# Side-chain replacements in a minibinder against a tautomerase family protein

This site posed the problem of pairing with an exposed β-strand while also covering the greasy side chains around it. Backbone hydrogen bonds need close alignment, nonpolar surfaces need partners of matching shape, and nearby acidic groups need either water or a polar partner. The target was a tautomerase family protein from Hyphomicrobiales, possibly one domain of it, and the binder was a 90-residue minibinder.

Target sequence: MPLIEVHVIENVFDRAQKEQIIEKLTDAMVSVEGENMRGVTWVKISEVASGEWGIGGQPLTTEAIKELAAGKHVA

Starting binder: NNLSLGNLLMRLTKSKEGYTFLIVKERGSDRVTIVIFNPKGFLIAAVSMYVTKRQRRALAKPAAAIVGIESEELVERMLKLIDELFEEDQ

Structure prediction before any mutation:
């Protein structure tokens, strides 16, 4: 039973866009596994406030990922 | 480019629209996460699923669709990167 977990930054997607995400993710699963999968595909959307998702002690950004790859987070 | 940080395996790719897709899995896990950044480098969404080999496409295609991108080329690139993470995981 597939569970697709979606996290979105708050205020980036409105209600209609979130409904589209649920539909599109379910359609993608069905396109791979067949129509019998539609009724057992779960899509869960959670919101995260901007800046409240971190990695290595800093907000999750492409710059943070680049810094972690370079080893700058250690000190 | 290939990134590895302890048990965390990562790949990055960009769409022509400028969105960055960070593809992540932990060693020994079938859970794949695709993290999506806008063209300015700020996080907007992430999508996670435990995937079978068949289901890897079911994650890549909708990740692009979340930001309104319908590009088979981008989806195939992400699929290749997901497969590379599983290959590197041994």
């Amino acid at each position: 039973m597939p569970l697709i977990e979606v996290h979105v930054i708050e205020n980036v997607f409105d209600r209609a866009q979130k409904e589209q995400i649920i539909e599109k993710l379910t359609d993608a699963m069905v396109s791979v596994e067949g129509e019998n999968m539609r009724g057992v595909t779960w899509v869960k959307i959670s919101e995260v406030a901007s800046g409240e998702w971190g990695i290595g002690g800093q907000p999750l950004t492409t710059e943070a990922i680049k810094e972690l790859a370079a080893g700058k987070h250690v000190a | 480019n290939n990134l590895s940080l302890g048990n965390l395996l990562m790949r990055l790719t960009k769409s022509k629209e400028g969105y960055t897709f960070l593809i992540v899995k932990e060693r020994g896990s079938d859970r794949v996460t695709i993290v999506i950044f806008n063209p300015k480098g700020f996080l907007i969404a992430a999508v996670s699923m435990y995937v079978t080999k068949r289901q890897r496409r079911a994650l890549a295609k909708p990740a692009a669709a979340i930001v309104g991108i319908e590009s088979e080329e981008l989806v195939e690139r992400m699929l290749k990167l997901i497969d590379e993470l599983f290959e590197e995981d041994q």

All structures and binding effects described here were computed rather than measured, so however plausible, they remain predictions.

In the starting model, the binder's fifth strand paired with the target's backbone at Glu5, His7 and Ile9. The binder's first helix lay against the target helix running from Ile21 to Glu33, and its other strands covered the target between Leu60 and Ala69. Each mutant carried one replacement in the template, meaning the best design up to that point.

## I66L

Incorporating I66L was predicted to leave affinity about the same. In the binder's first helix, Ile66 had packed against the target's Phe13, Ile21 and Leu25, whereas leucine kept only Ile21. Moving the side chain's branch point thus narrowed its reach at no evident cost. The template kept isoleucine.

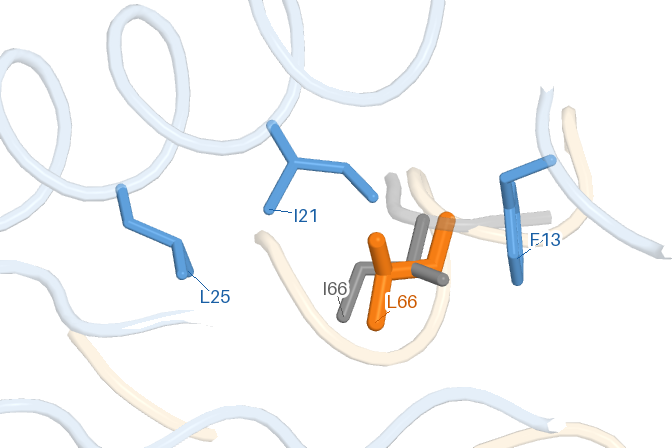
I66L beside the target's Phe13, Ile21 and Leu25, with the old side chain gray, the new one orange and target residues blue. Each close-up shows one of several predicted models, with close polar atoms joined by dashes; a bond that most other predictions lack is treated as absent in the text.

## L3K

Following L3K, the binder was expected to bind more weakly. Leu3, in its first strand, had rested on the target's Ala69, but lysine found no steady partner. A charged side chain probably preferred water to that small nonpolar surface. The binder's Phe37 gained contact with target Ile65, evidently without making up the loss, and leucine stayed.

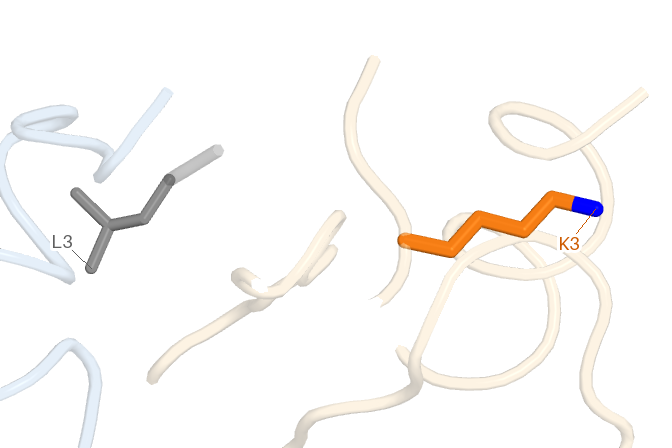
L3K, with the old binder laid onto the new pose and no target residue near enough to draw.

## M10I

With M10I, the modelled complex seemed more loosely bound. Neither side chain at this position in the binder's second strand touched the target consistently. The binder's Ile66 lost target Leu25, but I66L had lost that contact without penalty, so the contacts offered no clear explanation. Methionine was retained.

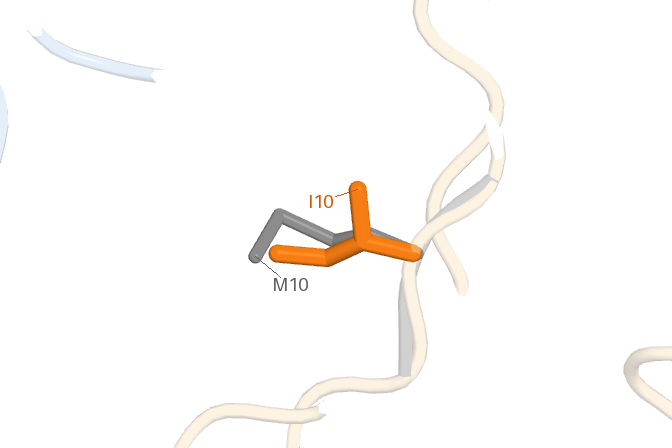
M10I, with no target residue close enough to be shown.

## Q55K

Honestly, the Q55K mutant looked like a step backward in the prediction. Gln55, in the binder's first helix, had packed against the target's Met29 and Glu33 and hydrogen-bonded to the latter. Lysine might seem a natural partner for glutamate, yet it only lay against Glu33, losing both the hydrogen bond and Met29. The binder's Leu12 picked up target Ile65, but the neutral amide apparently fitted better and was kept.

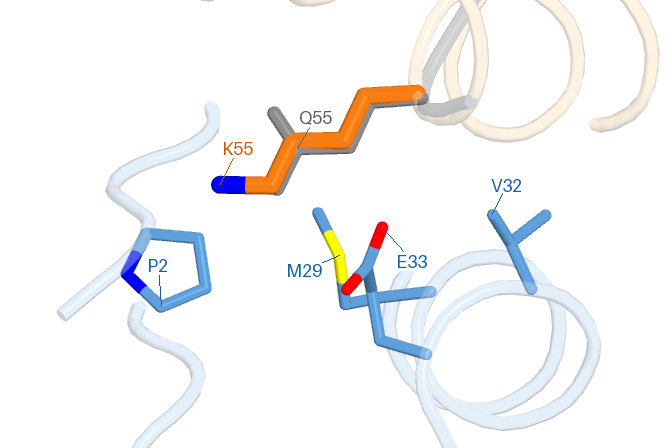
Q55K with the target's Pro2, Met29, Val32 and Glu33.

## L22F

Introducing L22F reduced the predicted affinity. Both leucine and phenylalanine, in the binder's third strand, packed on the target's Ile65. The mutant even added contacts, from binder Met10 to target Leu68 and from binder Leu12 and Phe37 to target Ile65. These gains did not explain the decline, though the rigid ring may have crowded its neighbours. Leu22 remained.

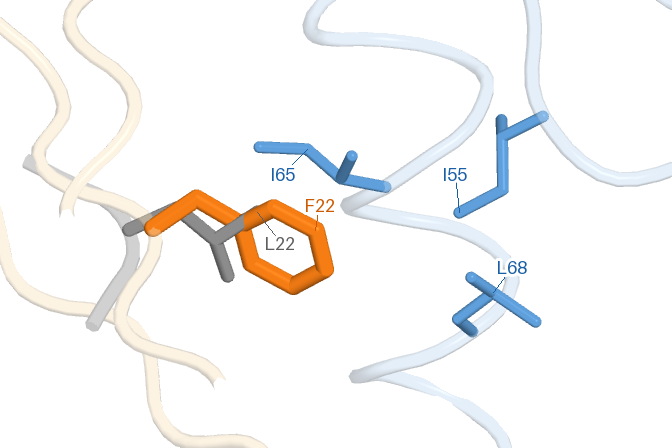
L22F with the target's Ile55, Ile65 and Leu68.

## Q55H

After Q55H, computed binding was far weaker. Histidine preserved the packing and hydrogen bond that the binder's Gln55 had made with target Glu33, but like lysine it lost target Met29. Hydrogen bonding alone was therefore not enough, and glutamine's ability to serve both partners probably mattered. Why histidine fared so much worse than lysine was unclear. The template kept glutamine.

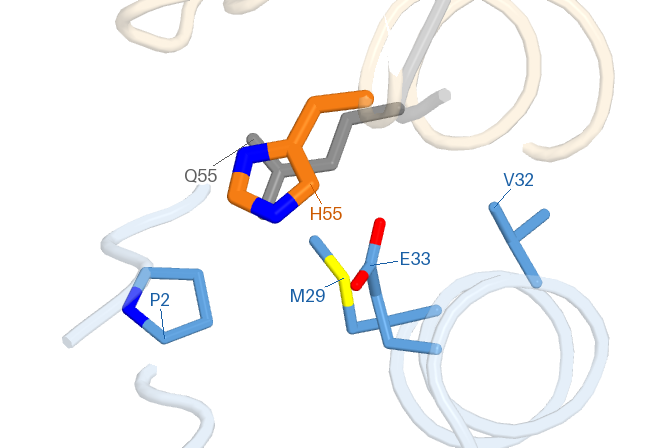
Q55H with the target's Pro2, Met29, Val32 and Glu33.

## P62A

With P62A, the complex was predicted to be more tightly bound. Pro62, within the binder's first helix, had touched the target's Leu25 and Ala28. Alanine kept only Leu25, but on either side of it, binder Lys61 gained a hydrogen bond to target Ser31 and binder Ala65 settled against target Lys24.

Proline lacks the backbone NH needed for helical hydrogen bonding, so removing it plausibly let the helix lie more evenly along the target. This mutant became the template.

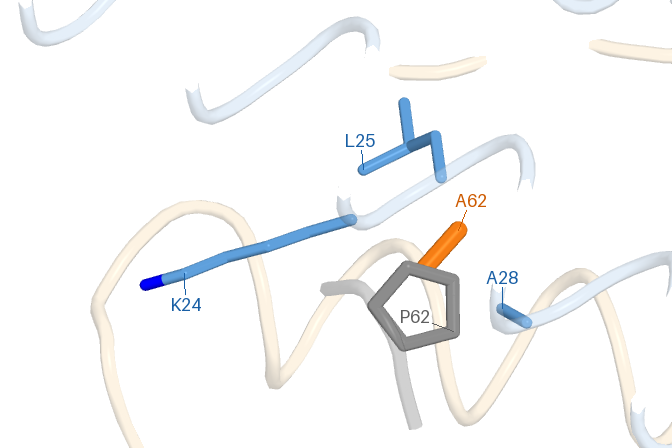
P62A with the target's Lys24, Leu25 and Ala28.

## E88D

The E88D mutant looked like a wash in the calculations. Neither acid, in the binder's second helix, held a steady contact with the target. Shortening the side chain while keeping its charge presumably changed little at the interface, and the template kept Glu88.

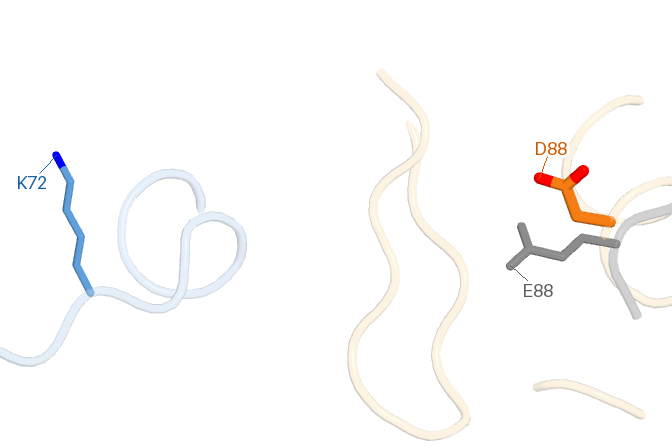
E88D with the target's Lys72.

## K61M

Incorporating K61M was not expected to alter affinity appreciably. In the binder's first helix, methionine exchanged the lysine's hydrogen bond to target Ser31 for packing on target Ala28. Contacts also appeared between binder Ala45 and target Phe13, and between binder Ile66 and target Val6. Either the added packing offset the lost bond or that bond was worth little. Lysine stayed.

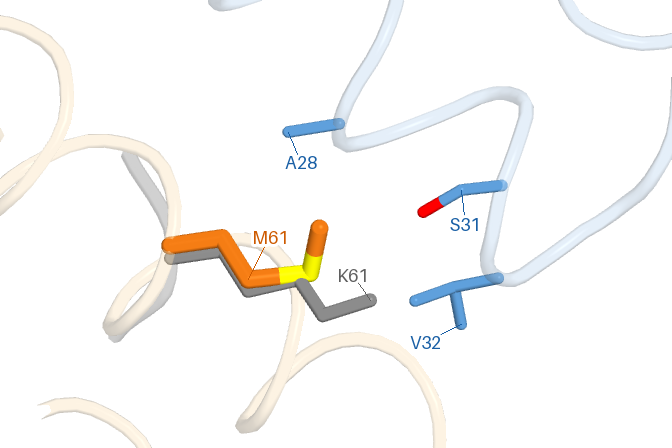
K61M with the target's Ala28, Ser31 and Val32.

## L43V

Following L43V, the binder was predicted to hold the target more strongly. Leu43, in the loop just before the binder's fifth strand, had packed among the target's Ile9, Trp53 and Leu60. Valine kept the same partners, so the contacts alone did not account for the gain. Being smaller and β-branched, it may have fitted with less strain and favored an extended backbone leading into the paired strand. The new template carried both P62A and L43V.

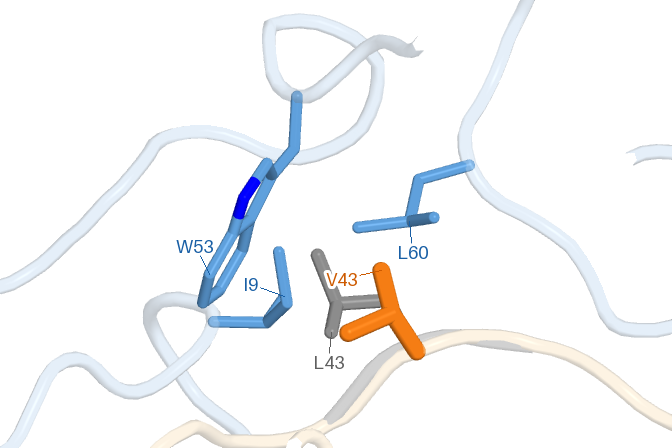
L43V with the target's Ile9, Trp53 and Leu60.

## V47M

With V47M, the association seemed looser in the model. Val47, in the binder's fifth strand, had only grazed the target's Ile4, Glu5, Val6 and Leu25. Methionine packed properly on Ile4, but binder Gln55 lost its hydrogen bond to target Glu33. The longer side chain may have displaced the neighbouring helix, and it also gave up valine's strong preference for strands. Valine was retained.

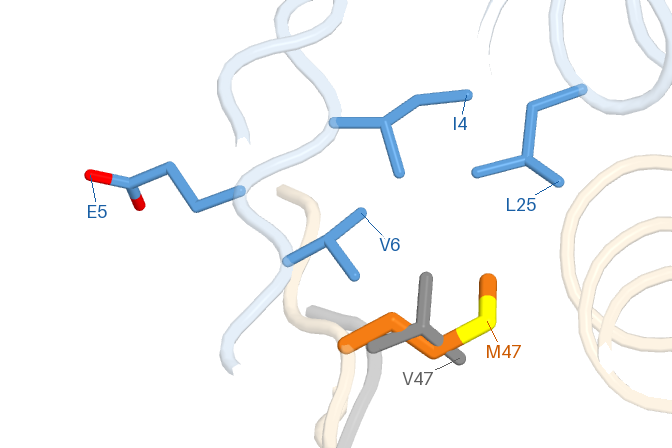
V47M with the target's Ile4, Glu5, Val6 and Leu25.

## F37W

The F37W mutant came out as a predicted setback. Phe37, in the binder's fourth strand, had covered the target's Leu60, Thr61 and Thr62. Tryptophan kept Leu60 and reached target Ile65, but left both threonines.

Target Thr62 also lost its packing with binder Thr20, and its backbone-to-backbone hydrogen bond with binder Gly41 gave way to one involving only one partner's backbone. Although binder Leu8 gained target Ile55, the larger ring seemed to have upset a close fit. Phenylalanine stayed.

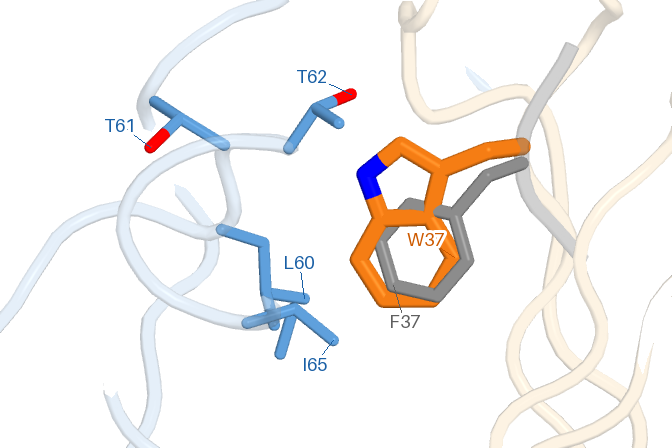
F37W with the target's Leu60, Thr61, Thr62 and Ile65.

## L5M

Introducing L5M left the computed affinity essentially unchanged. Methionine, in the binder's first strand, packed on target Leu68 as leucine had, suggesting that either aliphatic shape would serve. The binder's Arg54 lost its hydrogen bond to the backbone of target Val32, with no apparent penalty. The template kept Leu5.

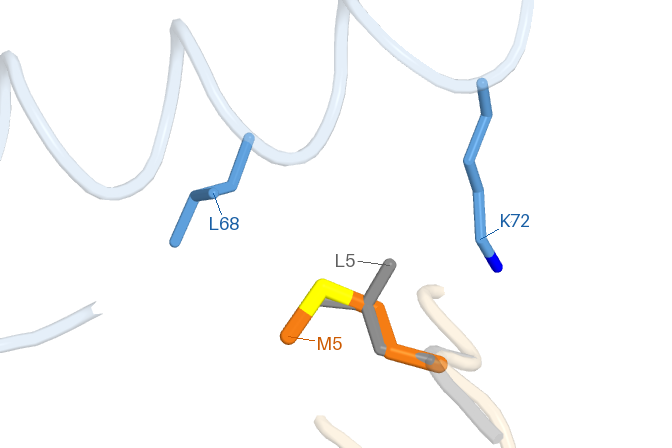
L5M with the target's Leu68 and Lys72.

## R57F

After R57F, the binder was expected to bind about as strongly as before. Arg57, in its first helix, had packed on target Val32, and phenylalanine did likewise, while binder Lys61 also came to touch that valine. The arginine had probably been contributing its hydrocarbon stem, on which a ring offered no improvement. Arginine remained.

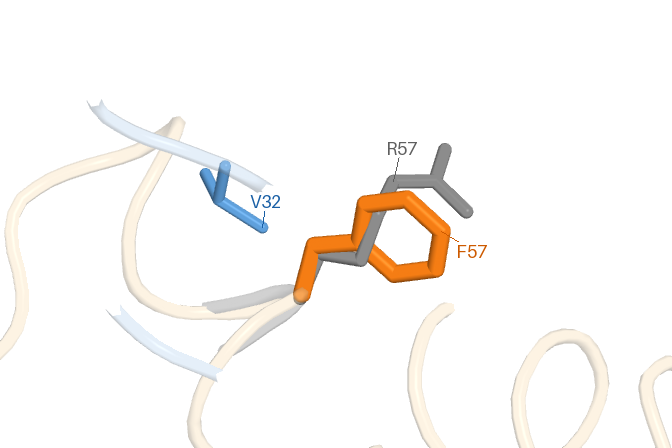
R57F with the target's Val32.

## L12Q

With L12Q, the modelled complex seemed just as tightly bound. Leucine and glutamine, in the binder's second strand, each only brushed the target's Ile65. So little surface appeared to be buried there that a polar amide was tolerated. The replacement was not carried forward.

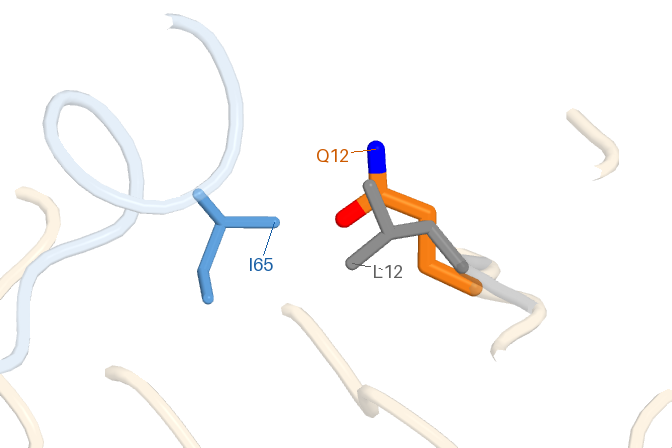
L12Q with the target's Ile65.

## A45F

The A45F mutant looked like a step down in predicted binding. In the template, Ala45 of the binder's fifth strand packed on target Val8, and phenylalanine extended this to target Phe13 and Ile21. Its neighbours shifted, however. Binder Val43 lost target Ile9, binder Ile44 traded packing on target Val12 for Ile9, and binder Gln55 lost its hydrogen bond to target Glu33. As with V47M, added bulk on this strand seemed to unsettle the surrounding interface. Alanine was kept.

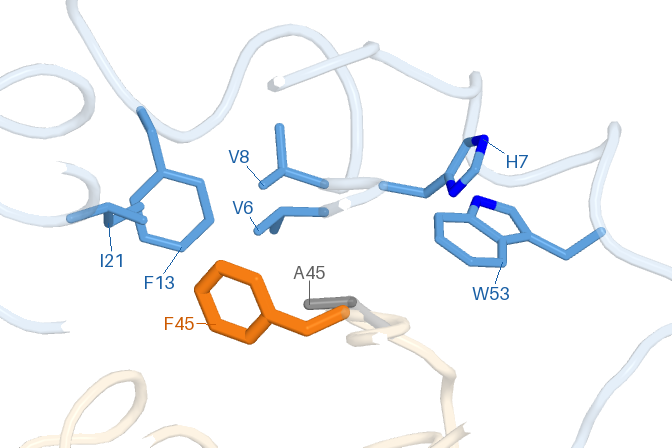
A45F with the target's Val6, His7, Val8, Phe13, Ile21 and Trp53.

## R57E

Incorporating R57E made no real difference to predicted affinity, despite reversing the charge. Glutamate at binder position 57 packed on target Val32, just as arginine and phenylalanine had. This supported the idea that the position supplied a little carbon surface and that its charge mattered little. The template kept arginine.

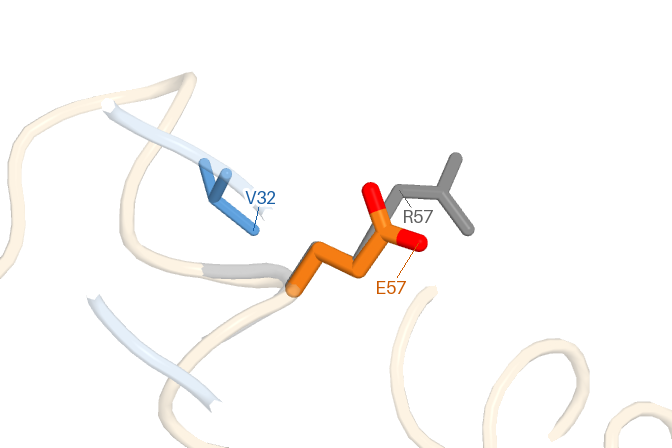
R57E with the target's Val32.

## The resulting design

The best design combined P62A and L43V. It was predicted to bind far better than the starting binder, and its interface was modelled with confidence.

Final binder: NNLSLGNLLMRLTKSKEGYTFLIVKERGSDRVTIVIFNPKGFVIAAVSMYVTKRQRRALAKAAAAIVGIESEELVERMLKLIDELFEEDQ

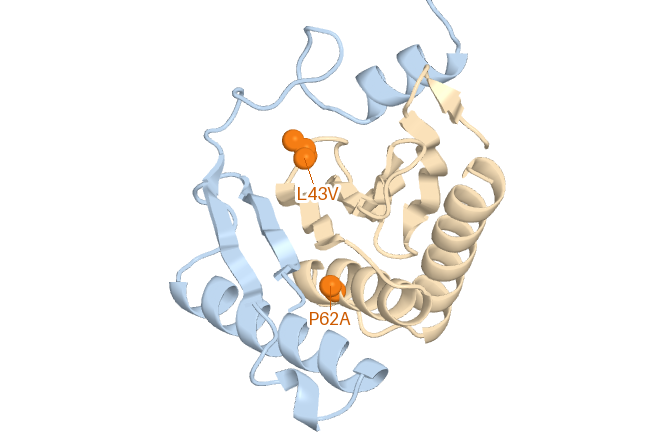
The final complex, with the target pale blue, the binder pale orange and the side chains changed by L43V and P62A as orange spheres.

## What the predictions favored

The models favored a binder strand whose backbone, at Ile44, Ala46 and Ser48, paired with the target's Ile9, His7 and Glu5. Compact nonpolar side chains suited this region, with valine at binder position 43 against target Ile9, Trp53 and Leu60, alanine at 45 and valine at 47.

In the binder's first helix, the predictions preferred alanine to proline at 62, facing target Leu25, and glutamine at 55 to engage both target Met29 and Glu33. Binder positions 57, 61 and 66 accepted the alternatives tried. The salt bridges from binder Arg31 to target Glu5 and from binder Arg54 to target Glu33 were present in both the starting and final models, but were never tested directly.

Over the target's Leu60 to Ala69, the favored binder residues were phenylalanine at 37, leucine at 3 and 22, and leucine or methionine at 5. The predictions argued against lysine at binder position 3, isoleucine at 10, lysine or histidine at 55, and the bulkier side chains tried at 22, 37, 45 and 47. On this target, they rewarded a close fit more than additional contacts.